# Antibody substitutions against a Flavobacterium YopX domain protein

The target was a YopX protein domain-containing protein from Flavobacterium.

Target sequence, possibly one domain of the protein: MSKSFTSKRKFRVWIYTPSHKTLIIRSEKQYHDVDYYVAKYDDPEITIDLEFTGVNFISVPEYFNEITIKKIGDKFIFNDNENWFVEAFSCVVGKSNWNYNQDVFSGLKYNDSIVIK

Starting antibody Fv, numbered sequentially along each chain: VH: QVQLQQSGPRLVRPSQTLSLTCAISGDSATSSFIRWSWIRQSPSRGLEWLGRTYFGFPDNNYYAVSVKSRITVNPDTSRNQFTLQLNSVTPEDTALYYCARSSSEDPDSYDFAYWGQGTLVTVSS VL: QSALTQPASVSGSPGQSITISCTGTSSDIGSYDVVSWYQQHPDKAPKVLLYDVSKRPSGVSSRFSGSKSGNTASLTISGLQAEDQADYHCSSRAGPRGWVFGGGTKLTVL

Predicted structure:
């Protein structure tokens, strides 16, 4: 059974590490005047990472207003657009409450995660 | 499909605590990506969102201002269920209480996509 | 938290179109494009008809449509049928973690 993921969060390409073939696409947080900020989604201060490992090919825009991602064959397709995909071994959707001050180089620990299969 | 089964007392005396349970079943596992809420319905106020929770992640509760001082929603991962506790009830808390899946970040995720069967709770002497 | 304002009742004849309004404030409907509509028959839980203002879940008839302008959202039911007789509710986000519902509208099909 295929698992997919849908989010109304905004996402950007965050980091690609060629030596580990790891791509992270990360949700944007809203930092300004939280009491005034309008968000389409619950918990705007949570960070969601799409972590791809074993990356062979990347064909995505740098920025997404929202996403749907699912695996079709060897590709993780974005927003039902066959031209927007990452070819990789795996994709993990990770949820955390870290902020921008956390050290990226210490490795990411997710509070919860989903594997897209 | 996700199914929500409610249980709990249907008669509560004033000043006591109203306590309800919502058991979750179906082919989806509980996770912090899915939010679960309690809602109540009365003829005078219609549908009223009370609060939500999720499983497996800290700082998981948020409550409506109108009941914030009296409400607790507790997730129980081991039983795949969540509970409502509403303290110091009055006859104005008489309502049909629902649990619902209130939001999610997966396909077919809509606000309040799945509802329990409802529990009519009467608060009277 | 203020309820969203809906008319208490509306009526229509089979085959006609009707519209139910849902009015909030700049703090809910005016700020969020996350308006949902629910149909509730007697002794049943509400059922989602529309989400995100105008999107239909799989299996919901295209006779149900939605729109939003300013602080007011609208549900339109075209080709009215007897089984459309029910209560209709709207909802919106009311801040980053909260929701608010309308008072409900009773639709009578004459």
């Amino acid at each position: 059974m295929s698992k997919s993921f849908t989010s109304k969060r905004k996402f950007r390409v965050w980091i690609y590490t060629p030596s580990h073939k790891t791509l992270i696409i990360r949700s944007e947080k809203q930092y300004h005047d939280v009491d005034y900020y309008v968000a389409k989604y619950d918990d705007p201060e949570i960070t969601i990472d799409l972590e791809f490992t074993g990356v062979n090919f990347i064909s995505v825009p740098e920025y997404f207003n929202e996403i749907t991602i699912k695996k079709i064959g060897d590709k993780f397709i974005f927003n039902d657009n066959e031209n927007w995909f990452v070819e990789a071994f795996s994709c993990v959707v990770g949820k955390s409450n870290w902020n921008y001050n956390q050290d990226v180089f210490s490795g990411l620990k997710y509070n919860d995660s989903i594997v897209i299969k | 499909q996700v199914q929500l089964q409610q249980s709990g007392p249907r008669l509560v005396r004033p000043s006591q605590t109203l306590s309800l349970t919502c058991a979750i079943s179906g082919d989806s596992a509980t996770s912090s990506f899915i939010r679960w809420s309690w809602i109540r319905q009365s003829p005078s106020r219609g549908l009223e969102w009370l609060g939500r929770t999720y499983f497996g992640f800290p700082d998981n509760n948020y409550y409506a201002v109108s009941v914030k001082s009296r409400i607790t929603v507790n997730p129980d991962t081991s039983r795949n269920q969540f509970t409502l506790q509403l303290n110091s009830v009055t006859p104005e808390d008489t309502a049909l209480y629902y649990c619902a899946r209130s939001s999610s970040e997966d396909p077919d995720s809509y606000d309040f996509a799945y509802w329990g069967q409802g529990t009519l709770v009467t608060v009277s002497s | 938290q203020s309820a969203l304002t809906q008319p208490a009742s509306v009526s229509g004849s089979p085959g006609q179109s009707i519209t139910i309004s849902c009015t909030g404030t700049s703090s809910d409907i005016g700020s969020y494009d996350v308006v949902s509509w629910y149909q509730q028959h007697p002794d049943k839980a509400p059922k989602v008809l529309l989400y995100d203002v105008s999107k239909r879940p799989s299996g919901v008839s295209s006779r149900f449509s939605g729109s939003k302008s300013g602080n007011t959202a609208s549900l339109t039911i075209s080709g009215l049928q007897a089984e459309d007789q029910a209560d209709y509710h709207c909802s919106s986000r009311a801040g980053p973690r909260g929701w608010v519902f309308g008072g409900g509208t009773k639709l009578t099909v004459l």

Every structure and effect described here was predicted by computation rather than measured.

## 1. Heavy-chain R35Y and light-chain S31F

With heavy-chain R35Y and light-chain S31F, the modelled interface improved. In CDR-H1, R35 had formed salt bridges with target D42 and D43, but lay near the like charges of target R9 and K95. Tyrosine still rested against D42 and hydrogen-bonded to D43, presumably without that repulsion. In CDR-L1, S31 had made no consistent contact, whereas F31 reached target V38. Nearby, heavy-chain S32 exchanged some hydrogen bonds, and heavy-chain F33 and Y54 gained bonds to target D112. Either substitution could have been responsible, and both entered the parent sequence.

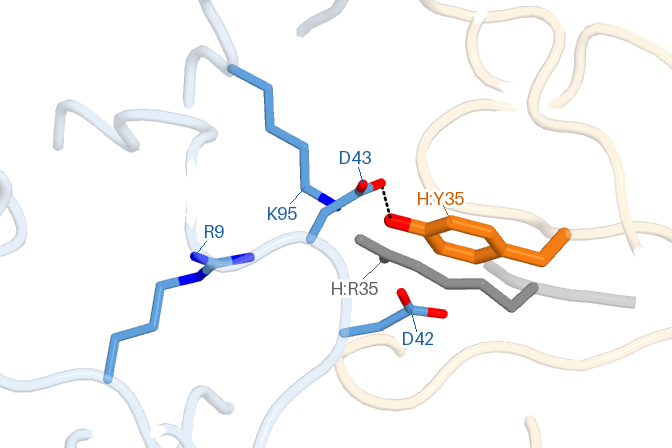
Heavy-chain R35Y beside target R9, D42, D43 and K95, with the old side chain gray, the new one orange and target residues blue. Only one of the repeated predictions is pictured each time, with dashes for its possible hydrogen bonds; the description keeps to bonds found in a majority of the models.

## 2. Heavy-chain Y35I

Heavy-chain Y35I made the modelled interface deteriorate sharply. The antibody could no longer be placed reliably on the target. Isoleucine is shorter than tyrosine and has no hydroxyl, so it probably gave up the hydrogen bond to target D43 and fitted poorly against D42. Y35 was retained.

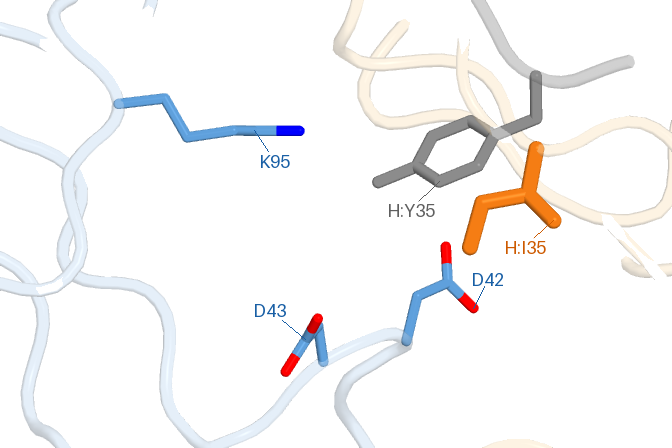
Heavy-chain Y35I with target D42, D43 and K95.

## 3. Heavy-chain Y35E and S104G

Pairing heavy-chain Y35E with S104G produced a large deterioration in the modelled interface, and no dependable binding arrangement emerged. Glutamate would put a negative charge beside target D42 and D43, where tyrosine had fitted. S104 in CDR-H3 had only grazed target T6 and D42, although glycine might have loosened the loop. Neither substitution was kept.

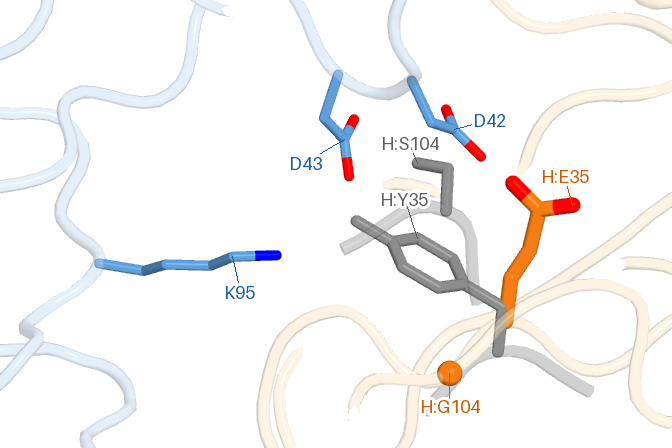
Heavy-chain Y35E and S104G, overlaid on the parent's pose, with target D42, D43 and K95.

## 4. Heavy-chain F33L and light-chain R97A

This mutant carried heavy-chain F33L and light-chain R97A, and its modelled interface deteriorated severely. F33 in CDR-H1 had nestled among target F5, V93, K95, D112, S113 and I114, while R97 in CDR-L3 had formed salt bridges with target D43 and E45. Losing either the ring or the charge could have mattered, but the new contacts were too uncertain to read. The parent sequence stood.

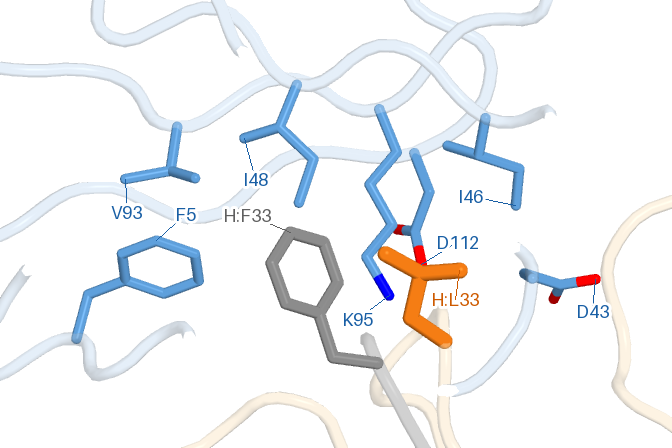
Heavy-chain F33L, overlaid on the parent's pose, near target F5, V93, K95 and D112.

## 5. Heavy-chain E105K and light-chain R97I

After heavy-chain E105K and light-chain R97I, the modelled interface deteriorated greatly, leaving the antibody's position unresolved. E105 in CDR-H3 had hydrogen-bonded to target S7 and paired with target R9 and K95, both of which would be expected to repel lysine. Isoleucine also could not supply the salt bridges of light-chain R97. The two effects were not separable, and the mutant was dropped.

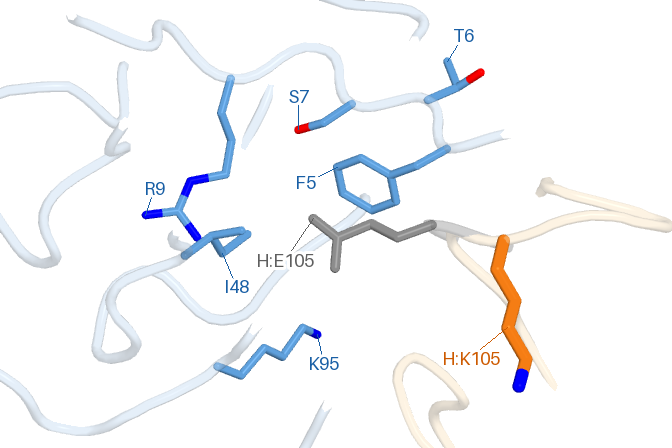
Heavy-chain E105K near target F5, S7, R9 and K95.

## 6. Heavy-chain F33L

On its own, heavy-chain F33L caused a steep deterioration of the modelled interface, with no trustworthy placement. This substitution was therefore enough to produce a loss like that of mutant 4, leaving the effect of light-chain R97A unknown. Leucine is hydrophobic, but apparently could not replace a broad, flat ring against target F5, V93 and I114. F33 stayed.

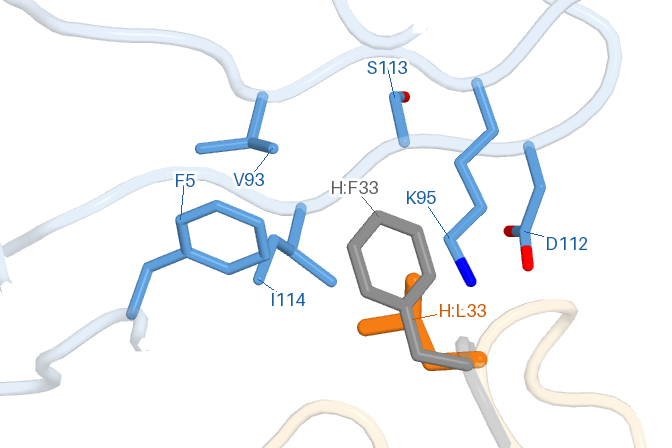
Heavy-chain F33L, superimposed on the parent's pose, among target F5, V93, K95, D112, S113 and I114.

## 7. Heavy-chain F33E and Y35K

When heavy-chain F33E and Y35K were combined, the modelled interface deteriorated heavily. The complex was poorly defined, so any explanation rested on the parent's contacts. Glutamate would bring charge into the largely nonpolar patch occupied by F33, close to target D112. Lysine might pair with target D42 or D43, but would also restore a positive charge near target K95. Both were discarded.

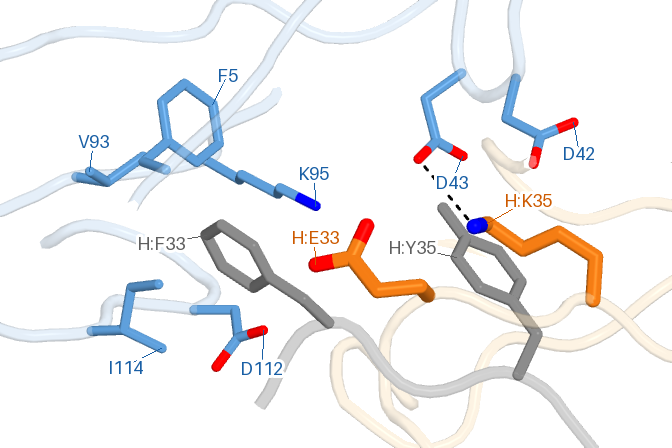
Heavy-chain F33E and Y35K with target F5, D42, D43, V93, K95, D112 and I114.

## 8. Heavy-chain R52Y and E105R

Heavy-chain R52Y with E105R gave a far poorer modelled interface and no reliable orientation. R52 in CDR-H2 had formed salt bridges with target D42 and D43, which neutral tyrosine could not reproduce. Arginine at heavy-chain position 105 would face the positive target R9 and K95. Each plausibly spoiled a charge match, and the parent sequence was unchanged.

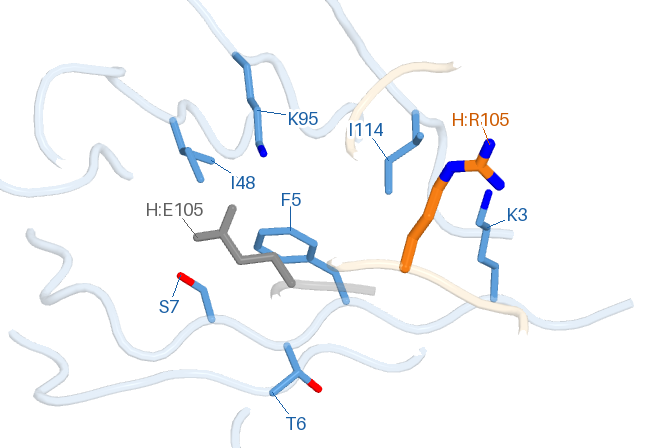
Heavy-chain E105R, overlaid on the parent's pose, near target F5, T6, S7 and K95.

## 9. Heavy-chain F57E

The single substitution heavy-chain F57E made the modelled interface deteriorate drastically. F57 in CDR-H2 had lain against target I46, K95, S96, N97 and N111. The mutant's contacts could not be established, but any attraction between glutamate and K95 seemed unable to compensate for the lost aromatic surface. F57 was kept.

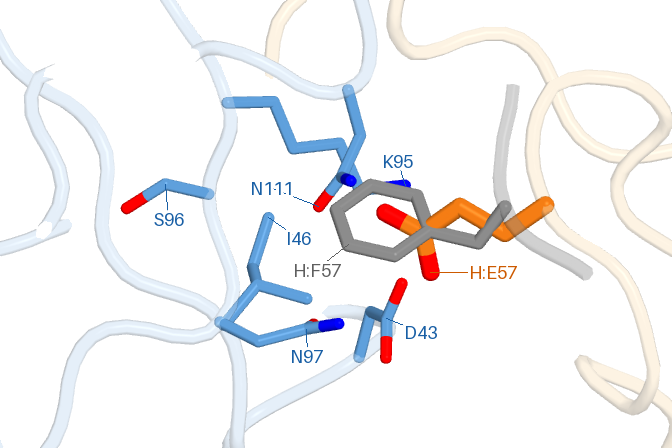
Heavy-chain F57E among target I46, K95, S96, N97 and N111.

## 10. Heavy-chain R52D and light-chain R97H

With heavy-chain R52D and light-chain R97H, the modelled interface deteriorated sharply, and its geometry became uncertain. The two arginines had together engaged the acidic target loop containing D42, D43 and E45. Aspartate would probably be repelled there, and histidine, shorter and mostly neutral, would be a weak replacement for arginine. Neither was carried forward.

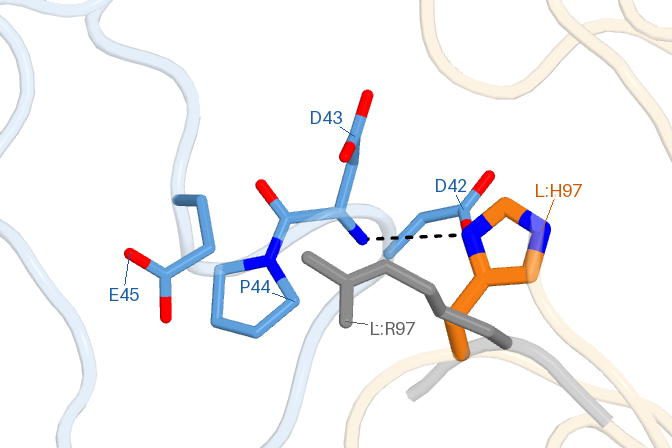
Light-chain R97H beside target D42, D43, P44 and E45.

## 11. Heavy-chain N60M

Heavy-chain N60M led to a large deterioration of the modelled interface. N60 in CDR-H2 had hydrogen-bonded to target D43. Methionine is longer and has no side-chain donor, so a lost bond or crowding may have been responsible, although the mutant gave no settled structure in which to check. N60 remained.

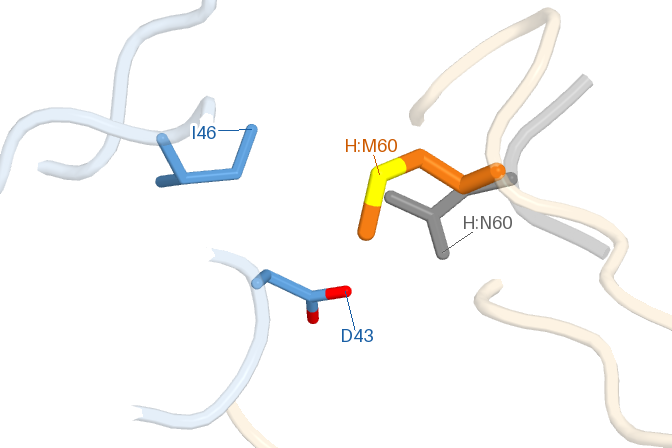
Heavy-chain N60M with target D43 and I46.

## 12. Light-chain V34S

Light-chain V34S improved the modelled interface. Valine at this CDR-L1 position had only brushed target K8, and serine made similarly faint contact with K8 and K40. Elsewhere, heavy-chain Y35 gained packing against target D43. A small polar residue may have suited the neighboring lysines better, but the contacts did not clearly explain the gain. V34S joined the parent sequence.

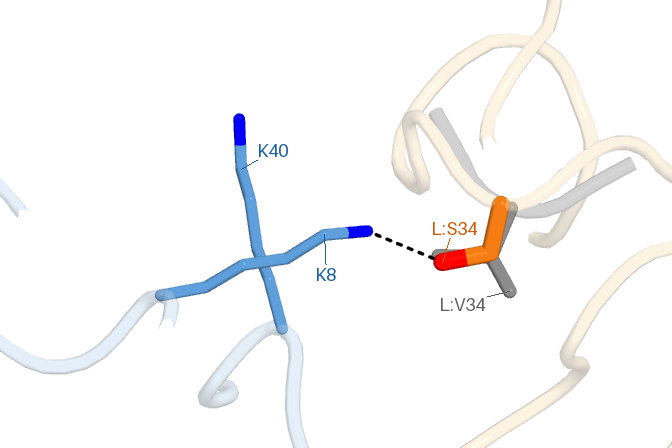
Light-chain V34S with target K8 and K40.

## 13. Light-chain R93N and R97E

Under light-chain R93N and R97E, the modelled interface deteriorated, though less than in the earlier losses. In CDR-L3, the salt bridge from R93 to target D42 became a hydrogen bond from asparagine. R97 had paired with target E45, whereas glutamate found no lasting partner. Small gains elsewhere, including light-chain F31 against target Y36, apparently did not offset the poorer charge match with the acidic loop. Both arginines were retained.

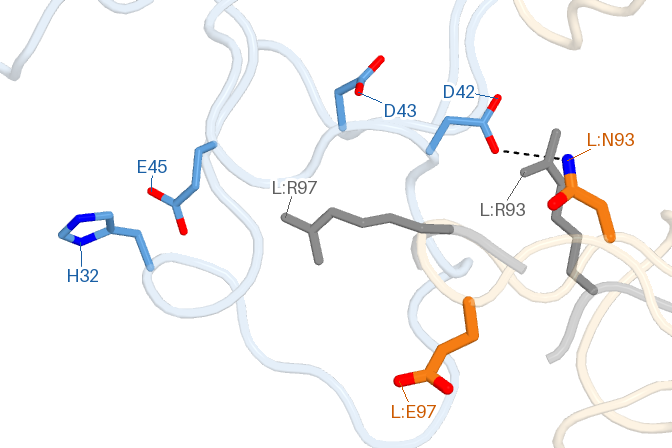
Light-chain R93N and R97E with target H32, D42, D43 and E45.

## 14. Heavy-chain G56N and D106Q

Heavy-chain G56N and D106Q were introduced together, and the modelled interface improved. G56 in CDR-H2 had scarcely reached target N111 and D112, but asparagine packed against D112 and hydrogen-bonded to it. Position 106 in CDR-H3 stayed peripheral, near target T6. Light-chain F31 gained contact with target Y41, while heavy-chain Y35 lost its packing against target D42. Heavy-chain E105 lost its salt bridge to target R9 and now lay near the like-charged D42. The new bond to D112 was a plausible source of the gain, though neither substitution was tested alone. Both entered the parent sequence.

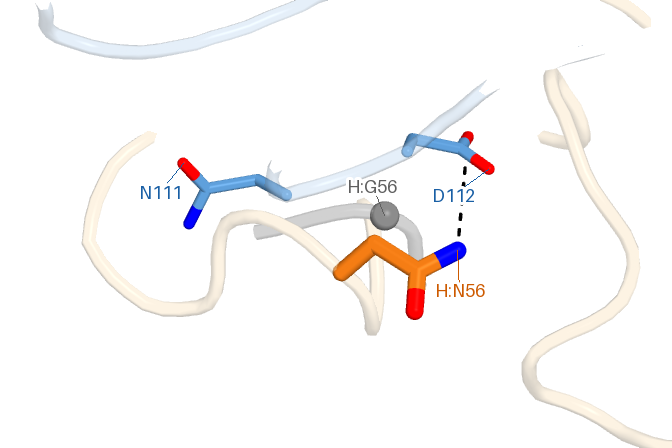
Heavy-chain G56N with target N111 and D112.

## 15. Heavy-chain F33R and F57M

The heavy-chain F33R and F57M mutant showed a severely deteriorated modelled interface, without a credible placement. It removed both rings that had packed around target K95. Arginine would add a like charge there, and flexible methionine might cover target I46 and its neighbors less well than phenylalanine. The parent sequence was kept.

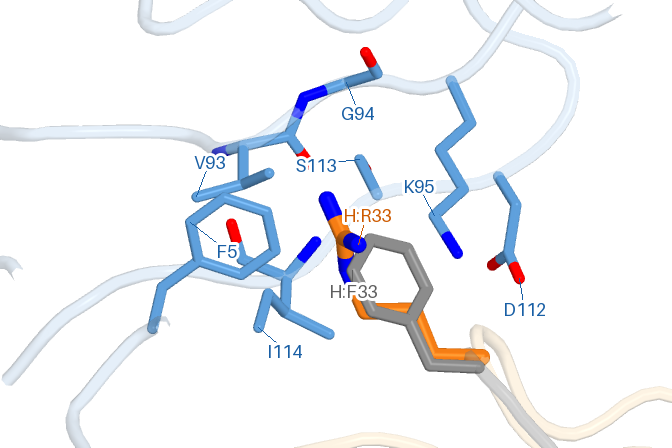
Heavy-chain F33R, overlaid on the parent's pose, near target F5, V93, K95, D112 and I114.

## 16. Heavy-chain F33V

With heavy-chain F33V, the modelled interface deteriorated greatly, and the new contacts were indeterminate. Valine, smaller still than leucine, probably could not span the patch formed by target F5, V93 and I114. Hydrophobicity alone again appeared insufficient, and F33 stayed.

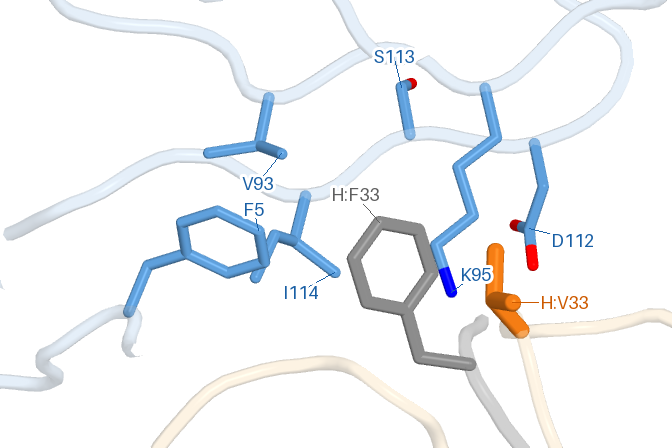
Heavy-chain F33V, superimposed on the parent's pose, among target F5, V93, K95, D112, S113 and I114.

## 17. Heavy-chain Y35L and Q106D

Heavy-chain Y35L, together with the reversion Q106D, made the modelled interface deteriorate steeply. No well-defined complex was predicted. Leucine could not reproduce tyrosine's hydrogen bond to target D43, whereas Q106 had only skimmed target F5 and T6. That made Y35L the likelier cause, although the reversion may have contributed. Neither was adopted.

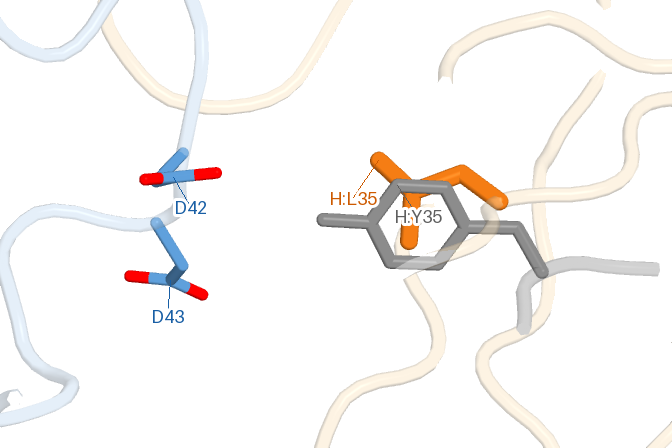
Heavy-chain Y35L with target D42 and D43.

## What the predictions favored

The best design was mutant 14, carrying heavy-chain R35Y, G56N and D106Q and light-chain S31F and V34S. Its modelled interface was confidently predicted and greatly improved over the start.

Its sequence: VH: QVQLQQSGPRLVRPSQTLSLTCAISGDSATSSFIYWSWIRQSPSRGLEWLGRTYFNFPDNNYYAVSVKSRITVNPDTSRNQFTLQLNSVTPEDTALYYCARSSSEQPDSYDFAYWGQGTLVTVSS VL: QSALTQPASVSGSPGQSITISCTGTSSDIGFYDSVSWYQQHPDKAPKVLLYDVSKRPSGVSSRFSGSKSGNTASLTISGLQAEDQADYHCSSRAGPRGWVFGGGTKLTVL

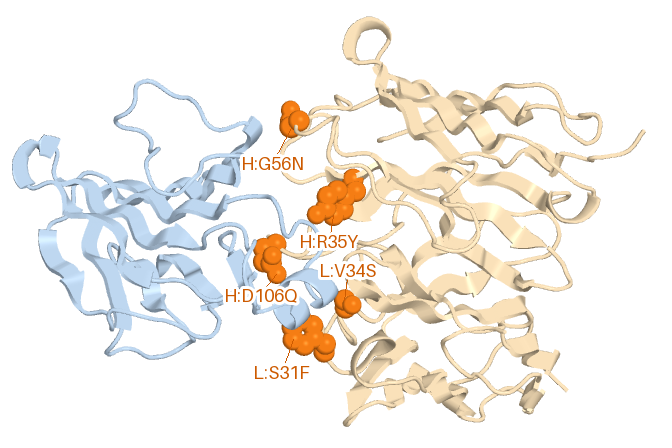
The whole final complex, with the target pale blue, the antibody pale orange and side chains that differ from the start as orange spheres.

The predictions favored aromatic rings at heavy-chain positions 33 and 57, packed around target K95. The evidence was strongest for F33, against target F5, V93 and I114, where even leucine and valine were very costly. Beside these rings, target D112 accepted hydrogen bonds from the neutral polar heavy-chain residues S32, Y54 and N56.

At target D42 and D43, the favored partners were positive side chains at heavy-chain 52 and light-chain 93, with neutral donors, tyrosine and asparagine, at heavy-chain 35 and 60. The arginines were only replaced in double mutants, so their individual importance remained uncertain. The same held for light-chain R97, which had no steady contact in the best design. Near target K8, K40 and Y41, that design used the aromatic light-chain F31 and Y32, with a small serine at light-chain 34.

The predictions argued against aliphatic or charged replacements for heavy-chain F33, Y35 and F57, and against methionine at heavy-chain 60. Less conclusively, they disfavored added negative charge facing target D42, D43 and E45, and positive charge at heavy-chain 105, where glutamate hydrogen-bonded to target S7.